Engineer: The target is the Ragulator complex protein LAMTOR4 homolog from Anthozoa: MAGSTYGLDKIAGVQGYLVVNPDGAVLASSGDLENDEKTAGVIVDMLQTASMIPLSGDSSHSLKRLSVHFGNFVLMATVTNQRIFIVKRPTTETE

The starting antibody Fv, numbered sequentially along each chain (H: for heavy, L: for light, no prefix for target residues), is: VH: EVQLVQSGAEVKKPGASVKVSCKASGYTISLYAIYWVRQAPGQGLEWIGEIYKLYGYINFNEKFKSRATLTVDTSTSTAYLELSSLRSEDTAVYYCARMGRGHYWGQGTLVTVSS VL: DIQMTQSPSSLSASVGDRVTITCKASQNVGGALAWFQQKPGKAPKGLIRSAKILLSGVPSRFSGSGSGTDFTLTISSLQPEDFATYYCQQSFDYPYTFGQGTKVEIK

Here is the predicted structure of the unmutated complex.
């Protein structure tokens, strides 16, 4: 696991990625997100805040994905067992 | 402000169980992992396990897995460590801790296991 | 299990000294490394998270460096309150593990 890019650098259009443990530590990174502790921390904070959506008073539902859309790129965070995968991609104009 | 306050010292006999509480204030307990760590007299730190309610997982050091139970009661904002089948080598100070971008530790709970 | 080996196990130093403590992981832990300080009879206190990031309220004389397997905690100018035991901990893979500790004593 530690020595693998998790295949994230092979996704078409990827400008960078982070693999983060739930405590916010960067396990792997590449590209525009290389060693980007600030972005990792912000995304972790956003995931925590989103779990407070009133549908679950004590977070009984697990959040799976968060997308943050900017003018020219998207950060996509996917939560899997005990890891958070963050991918930076260009904004897709046709989609 | 974030605080973790643990239950008081315990004296137990071998074979008994102990349940240590860790009451969290100043934040929503389910949003962060709670670590449990122990320290035997004169020894280093030993990670027992963690519970992370938000992401729905519990992980243990294998050494403790058959005897330890971790729970969180969100209504009382309290985490618990229960350790069963106690032995004299379980004598230690037991800590709860919240990690993440800030680190917070409980004051510790001395558990003494003696005949 | 990932073993964390600290060096030295203990050291003696004077106020004002530059102190360096190393931590070696038995496998690559990326940046998932924290440093803690512990004084006798007290709970540990976090100093550094993510190998290099100083926690709030920690004096700037503390710094962390390294990635992968080799990590360093540096105290640029030792103060009287810095005599304590220091631990590293990896949070890369379960079970999380601590180094055996480094005791920093007054000379």
């Amino acid at each position: 696991m530690a020595g693998s890019t998790y295949g994230l650098d092979k996704i078409a259009g990827v400008q960078g990625y982070l693999v983060v443990n739930p405590d916010g530590a960067v396990l792997a990174s590449s590209g525009d997100l290389e060693n980007d502790e600030k972005t990792a921390g912000v995304i972790v904070d956003m995931l925590q805040t989103a779990s407070m959506i009133p549908l679950s008073g004590d977070s009984s539902h697990s959040l799976k994905r968060l997308s943050v859309h900017f003018g020219n790129f998207v950060l996509m965070a996917t939560v899997t067992n005990q890891r958070i995968f963050i991918v930076k991609r260009p904004t897709t104009e046709t989609e | 402000e974030v605080q973790l306050v643990q239950s008081g010292a315990e004296v137990k006999k071998p074979g008994a169980s102990v349940k240590v509480s860790c009451k969290a204030s100043g934040y929503t307990i389910s949003l962060y992992a709670i670590y449990w760590v122990r320290q035997a007299p004169g020894q280093g730190l030993e990670w027992i396990g963690e519970i992370y309610k938000l992401y729905g997982y519990i992980n243990f050091n294998e050494k403790f897995k058959s005897r330890a139970t971790l729970t969180v009661d969100t209504s009382t904002s309290t985490a618990y460590l229960e350790l069963s089948s106690l032995r004299s080598e379980d004598t230690a100070v037991y800590y709860c801790a919240r990690m993440g971008r800030g680190h917070y530790w409980g004051q510790g709970t001395l558990v003494t296991v003696s005949s | 299990d990932i073993q964390m080996t600290q060096s030295p196990s203990s050291l003696s130093a004077s106020v004002g000294d530059r102190v360096t403590i190393t931590c070696k992981a038995s496998q690559n832990v990326g940046g998932a490394l924290a440093w803690f300080q512990q004084k006798p009879g007290k709970a540990p206190k976090g100093l550094i998270r993510s190998a290099k990031i100083l926690l709030s309220g920690v004096p700037s004389r503390f710094s962390g460096s390294g990635s992968g397997t080799d990590f360093t905690l540096t105290i640029s100018s030792l103060q009287p309150e810095d005599f304590a035991t220091y631990y590293c901990q990896q949070s890369f893979d379960y079970p999380y593990t601590f180094g055996q500790g480094t005791k920093v004593e007054i000379k």

Analyst: All structures and binding effects here are predicted, not measured.

Engineer: In which direction does H:L54K/H:G100S push binding?

Analyst: Sharply downward, by prediction. In the parent, our best design so far, H:L54 in CDR-H2 rests against the target's helical Q48 and S51, while H:G100 in CDR-H3 grazes D23. The mutant has no reliable pose, so contacts cannot tell us whether the new charge, the loss of glycine or both are responsible.

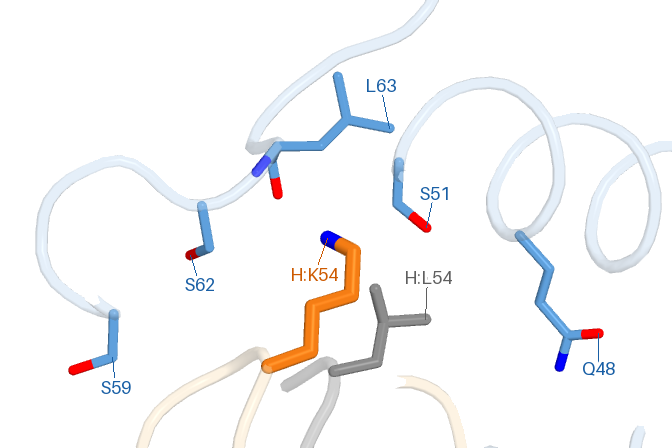
H:L54K, with the old side chain gray, the new one orange, and target residues including Q48 and S51 blue. Here and below, any dashes link polar atoms that lie close in one sampled model; some don't hold up in repeat predictions, and the text doesn't count them.

Engineer: Assuming H:L54T/L:S50H/L:S91Y/L:Y94H were built, would it beat the parent?

Analyst: Probably not; they are predicted to be about even, so the parent stays. L:H50 exchanges a hydrogen bond to E37 for one to the V26 backbone. L:Y91 gives up serine's hydrogen bonds to N21 and lies against A25 and L27. H:T54 loses leucine's packing on the helix, and L:H94 remains marginal. Gains and losses may cancel.

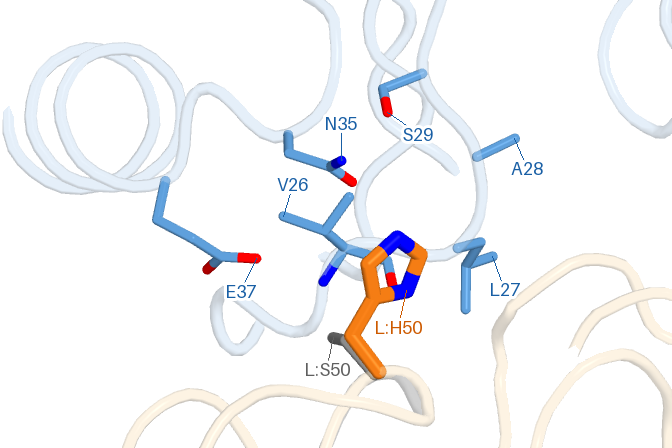
L:S50H near target V26 and E37, with the old binder laid onto the new pose.

Engineer: Would H:L31G/H:L54K/H:G100S/L:G30Q be considered affinity-maturing?

Analyst: No, it severely erodes predicted affinity. Removing H:L31 costs a backbone hydrogen bond to Q48 and packing against M52, and H:K54 only brushes Q48. The pose shifts, with H:S100 against A25 and L:Q30 near the target's N-terminal residues. A looser hold on the helix is a plausible cause, though no mutation is isolated.

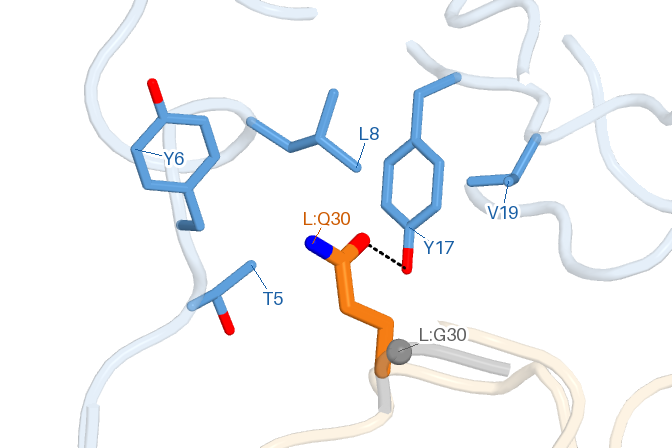
L:G30Q near target T5, Y6, L8 and Y17, with the old binder laid onto the new pose.

Engineer: Which way does H:Y57Q/L:I53K move binding?

Analyst: Downward, in the model. The H:Y57 ring lies against P22 and Q82, whereas glutamine meets N81, and neighboring H:N59 loses its hydrogen bond to Q82. Lysine might seem a natural partner for acidic E37, but L:K53 makes no lasting contact where isoleucine packed against it.

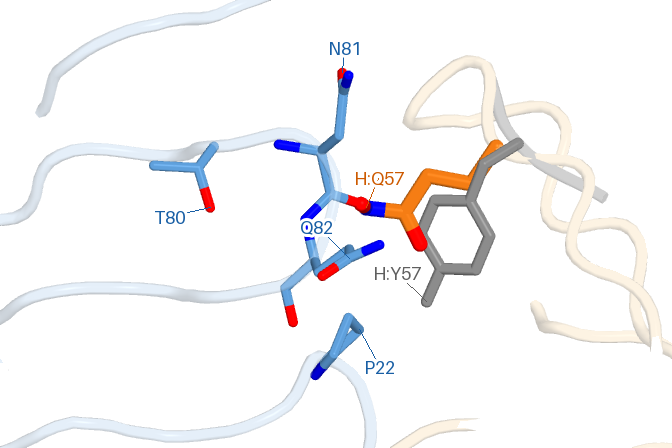
H:Y57Q with target P22, N81 and Q82.

Engineer: If H:R101N/L:G31V/L:R49Y/L:S50K were made, would it outbind the parent?

Analyst: Probably not; it is expected to fall far short. In the parent, H:R101 forms a salt bridge with D45, L:G31 pairs backbones with V26, and E37 takes a hydrogen bond from L:S50 and a light touch from L:R49. Asparagine cannot keep that salt bridge, which may matter, but there is no dependable pose to inspect.

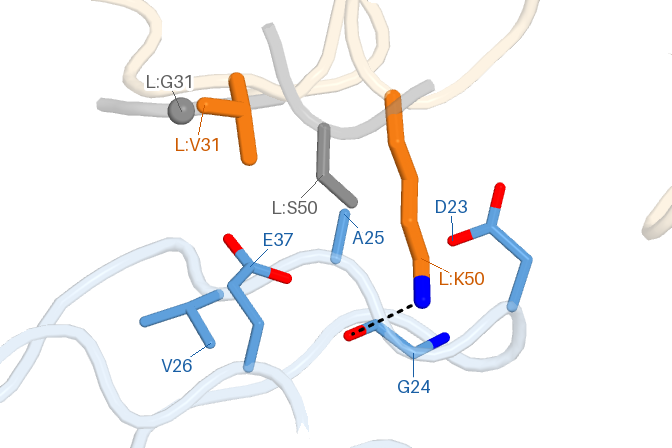
L:S50K/L:G31V with target A25, V26 and E37.

Engineer: Does H:Y55S count as an affinity-maturing mutation?

Analyst: No, computed affinity drops. Tyrosine covers the nonpolar P22 and V79, while serine only skims V79 and nearby residues. H:Y57 also slides from P22 and Q82 to T80 and N81, and H:N59 loses its bond to Q82. The large ring seems both to cover this patch and to position its neighbors.

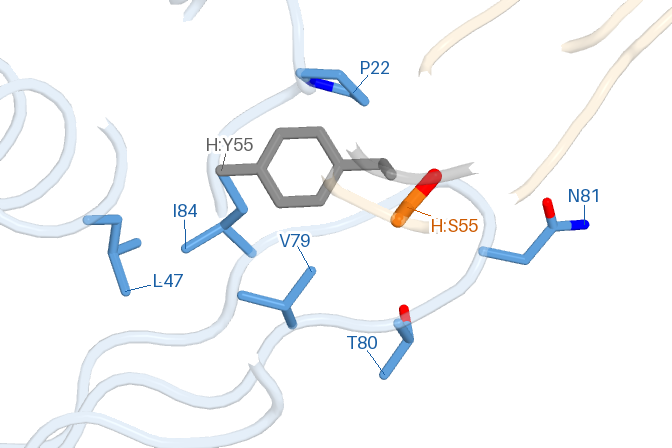
H:Y55S with target P22, V79, T80 and N81.

Engineer: In which direction does L:G31L push binding?

Analyst: Upward, by prediction, and this mutant becomes the parent. The CDR-L1 position keeps its backbone hydrogen bond with V26, and leucine adds packing against V26 and N35. Elsewhere, L:D93 gains a salt bridge with R83. The side chain probably fills space that glycine left empty, without disturbing the backbone pairing.

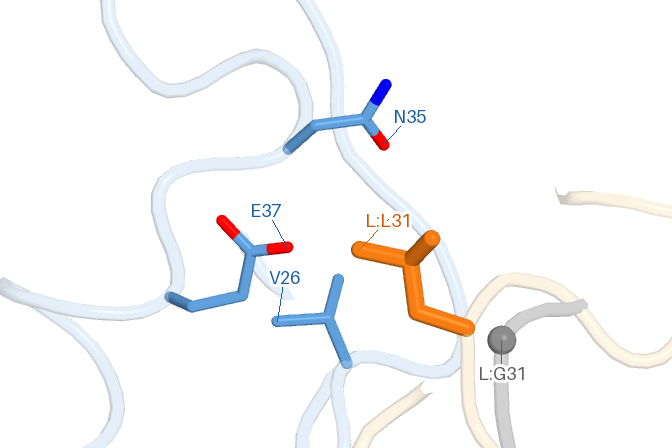
L:G31L with target V26, N35 and E37.

Engineer: Assuming H:Y52N/H:M99R/L:F92Y/L:Y96L were built, would it beat that parent?

Analyst: Most likely, yes; it is predicted to bind better, and all four mutations carry forward. Where methionine hardly reached D23, H:R99 packs against it and forms a salt bridge. The H:G100 backbone also bonds to D23, and acidic H:E50 no longer sits close to that like charge, although H:Y35 loses its bond there.

H:N52 gives up tyrosine's packing on P22 and bond to Q48, and L:L96 loses a faint contact with N21. L:Y92 keeps phenylalanine's packing on L27 and backbone bond to R83. Better charge pairing at D23 is an appealing explanation, but the mutations arrive together.

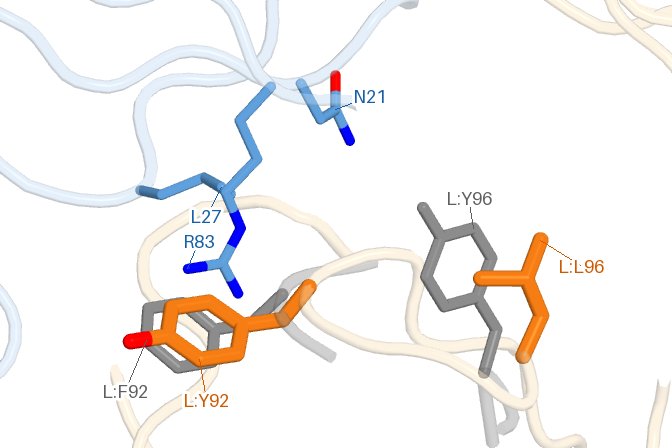
L:F92Y/L:Y96L with target N21, L27 and R83.

Engineer: Would reverting two of them, H:R99M/L:Y92F, mature affinity?

Analyst: No, it erodes modelled affinity. D23 loses the salt bridge and the bond from H:G100. The pose shifts, L:F92 meets T5 and Y6 instead of L27, and L:L31 loses its backbone bond with V26. At least one of H:R99 and L:Y92 therefore appears to help.

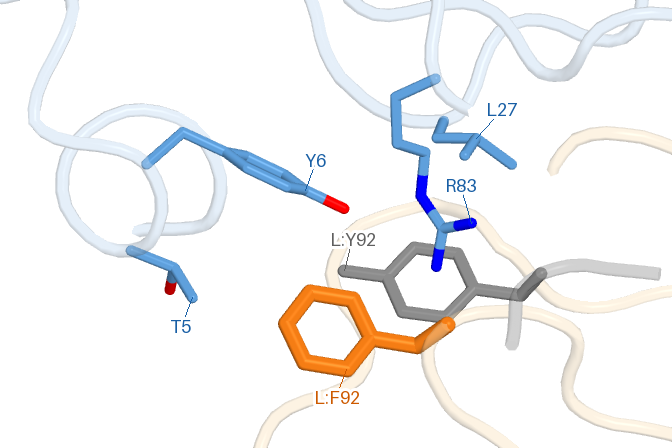
L:Y92F with target T5, Y6, L27 and R83.

Engineer: Where does L:I53H/L:Y94T take binding?

Analyst: Upward, in the prediction, making this the new parent. Isoleucine only grazes E37 by now, whereas L:H53 packs against it and forms a hydrogen bond, as a polar ring can with a carboxylate. L:T94 drops tyrosine's contact with Q82. At D23, the H:Y35 bond returns while the H:G100 bond and H:R99 packing go. The E37 contact may outweigh the losses, but neither mutation is tested alone.

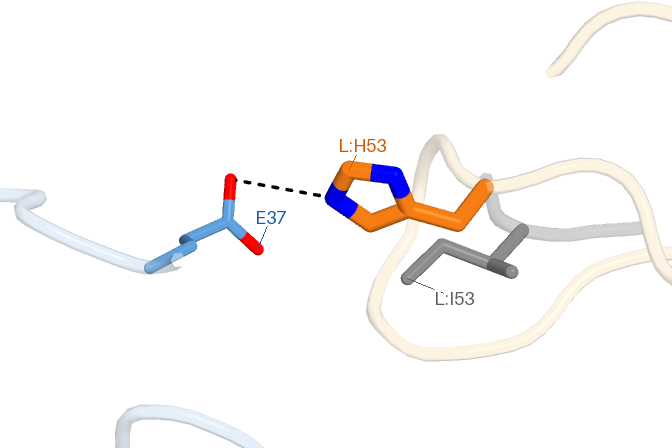
L:I53H with target E37.

Engineer: If L:S91Y/L:D93Q were built, would it bind better than the parent?

Analyst: Probably not; predicted binding is far weaker. Tyrosine replaces two hydrogen bonds to N21 with packing on A25, and L:Q93 loses a slight contact with R83. The pose shifts, breaking the bonds from L:L31 to V26 and L:H53 to E37, although L:R49 gains a salt bridge to E37. L:S91Y also appears in the earlier mutant that comes out even, so its cost may depend on its surroundings.

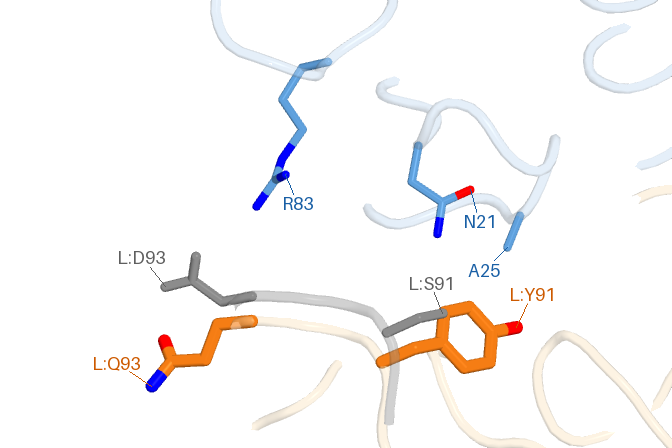
L:S91Y/L:D93Q with target N21, A25 and R83.

Engineer: Is H:Y57F/H:N59Q/L:N28L/L:A32R an affinity-maturing change?

Analyst: No, computed affinity falls steeply, and no credible pose emerges. In the parent, H:Y57 and H:N59 hold Q82, L:N28 makes no stable contact, and L:A32 sits close to N21, A25, V26 and L27. Arginine might crowd that spot, but that is conjecture.

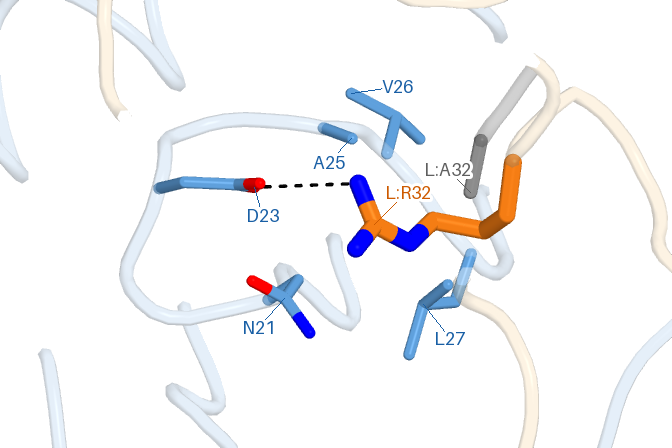
L:A32R with target N21, A25, V26 and L27.

Engineer: In which direction does H:Y57L push binding?

Analyst: Downward, according to the model. Leucine keeps the contact with Q82 but loses P22, with no other contacts changing. Glutamine also loses P22 here, which suggests that spanning both loop residues takes the reach of a ring.

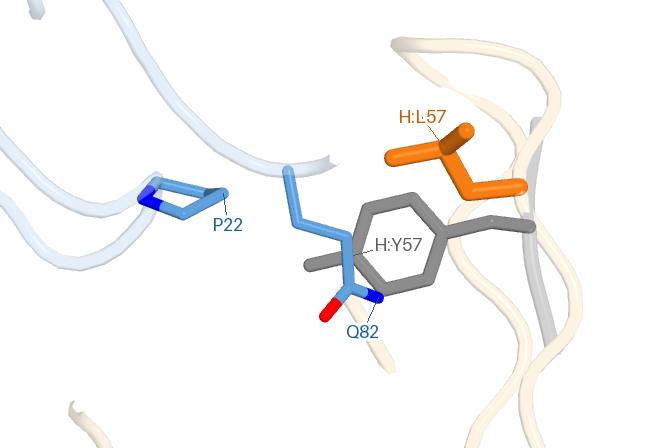
H:Y57L with target P22 and Q82.

Engineer: Assuming H:R99M/H:G100S/L:Y92F/L:T94Y were made, would it beat the parent?

Analyst: Probably not; it is expected to trail by a wide margin. H:S100 bonds to the D23 backbone and L:Y94 to Q82, but the D23 salt bridge disappears and L:F92 turns from L27 to Y6. L:L31 switches its backbone pairing from V26 to L27, and L:H53 loses its bond to E37. The new hydrogen bonds apparently cannot make up for those displaced.

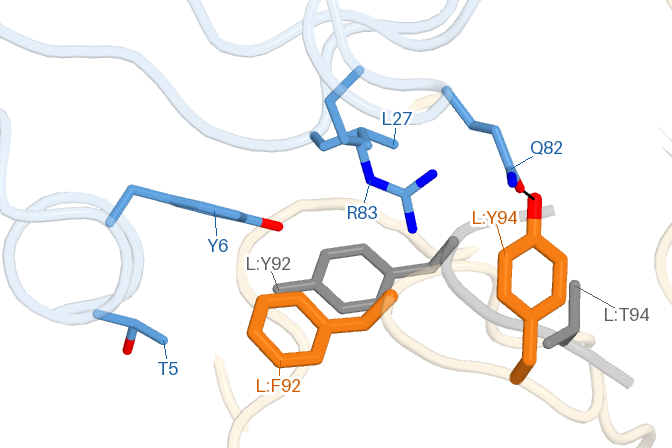
L:Y92F/L:T94Y with target Y6, L27, Q82 and R83.

Engineer: Would H:Y55I/H:N59L/L:Y92V/L:D93N be considered affinity-maturing?

Analyst: No, predicted affinity is much lower. It removes the rings that cover P22, V79 and L27, the amide that bonds to Q82, and a negative charge near R83. Smaller branched side chains may not span those surfaces, but the pose is too uncertain to say.

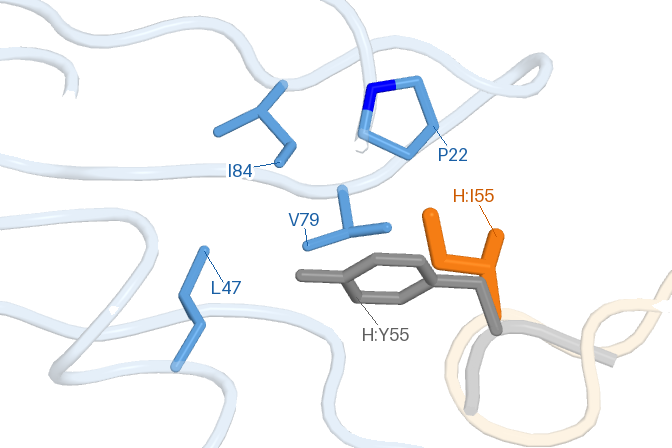
H:Y55I with target P22, L47, V79 and I84.

Engineer: Which way does L:G30F move binding?

Analyst: Far downward, by prediction. Glycine merely brushes V26 and L27, and phenylalanine adds packing on L27. Across the interface, H:Y35 loses its bond to D23, H:N59 its bond to Q82, and H:Y57 its contact with P22, while other contacts form at D23 and I84. Bulk here may disturb how the antibody sits, but the contacts do not explain so large a drop.

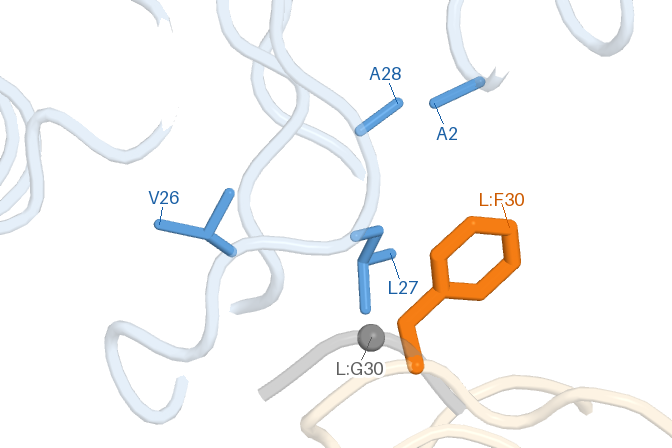
L:G30F with target A2, V26, L27 and A28.

Engineer: If H:Y35H/H:L54H were built, would it outbind the parent?

Analyst: Probably not; the model puts it far behind. H:H35 retains the hydrogen bond to D23, and H:H54 lies against Q48 where leucine only grazed S51. However, H:E50 again sits close to D23, L:S91 loses a bond to N21, and L:L31 leaves E37. Charge repulsion and those losses may outweigh gains such as a salt bridge from L:R49 to E37.

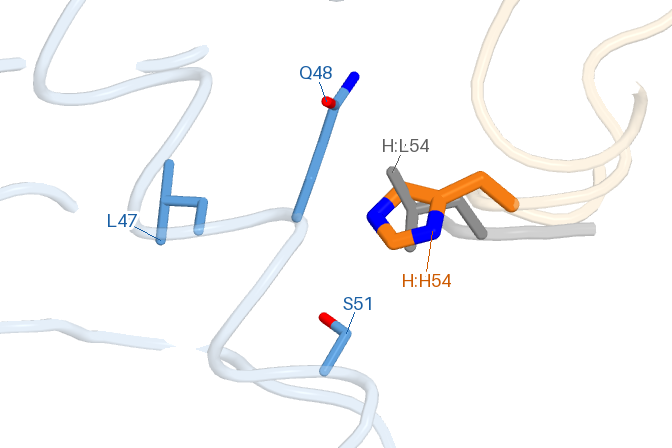
H:L54H with target L47, Q48 and S51.

Engineer: Does H:N52V/H:L54N/H:G100K/L:L31W mature affinity?

Analyst: No, it greatly erodes predicted affinity. The three heavy-chain positions make only glancing contacts in the parent, with P22, S51 and D23 respectively, while L:L31 fits against V26 and E37. Tryptophan or lysine may be too large for its site, but without a trustworthy pose the cause stays open.

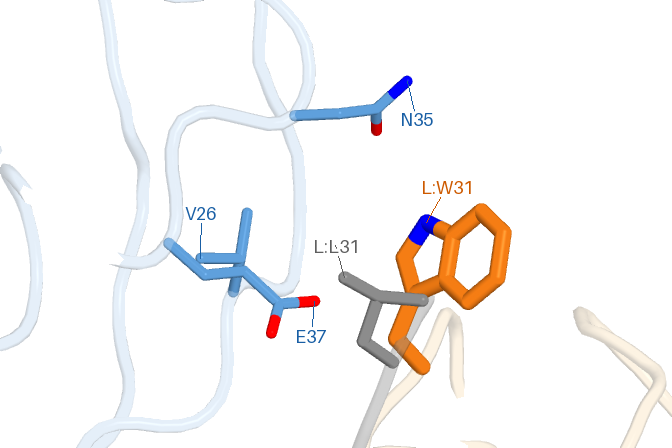
L:L31W with target V26, N35 and E37.

Engineer: Which design comes out best overall?

Analyst: The one carrying H:Y52N/H:M99R/L:G31L/L:I53H/L:F92Y/L:Y94T/L:Y96L. It is predicted to bind far better than the start, with a confidently modelled interface. Its sequence is: VH: EVQLVQSGAEVKKPGASVKVSCKASGYTISLYAIYWVRQAPGQGLEWIGEINKLYGYINFNEKFKSRATLTVDTSTSTAYLELSSLRSEDTAVYYCARRGRGHYWGQGTLVTVSS VL: DIQMTQSPSSLSASVGDRVTITCKASQNVGLALAWFQQKPGKAPKGLIRSAKHLLSGVPSRFSGSGSGTDFTLTISSLQPEDFATYYCQQSYDTPLTFGQGTKVEIK

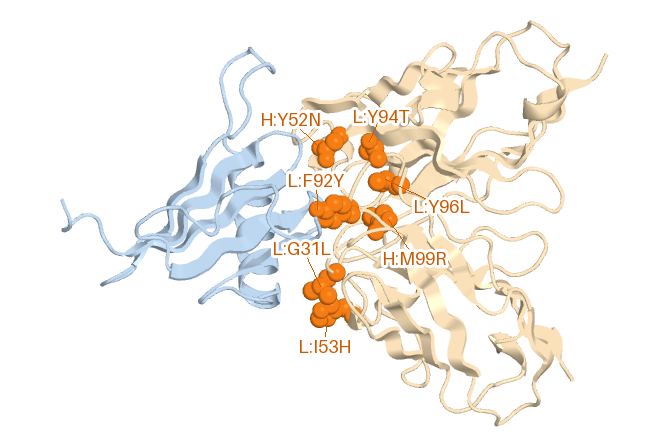
The final complex, with the target pale blue, the binder pale orange, and side chains that differ from the start as orange spheres.

Engineer: What does this target want from a binder?

Analyst: The predictions favor a partner for each of three acidic residues: H:R99 and H:Y35 for D23, H:R101 for D45, and L:H53 for E37. They favor aromatic rings at H:Y55 and H:Y57 around P22, and leucine at L:31, packing against V26 while keeping the backbone bond. Those last three preferences have the clearest support, since single mutations test them. The rest of the modelled interface comes from H:L31 and H:Y32 on the helix at Q48, H:N59 bonding to Q82, small polar L:S91 bonding to N21, and L:Y92 contacting L27 and R83.

The predictions argue against shrinking H:Y55 or H:Y57 and against a bulky ring at L:30. Less directly, they discourage replacing H:G100, which happens only in combinations that fare much worse, and bringing H:E50 close to D23. An added contact appears most useful when the existing bonds to N21, V26 and Q82 survive it.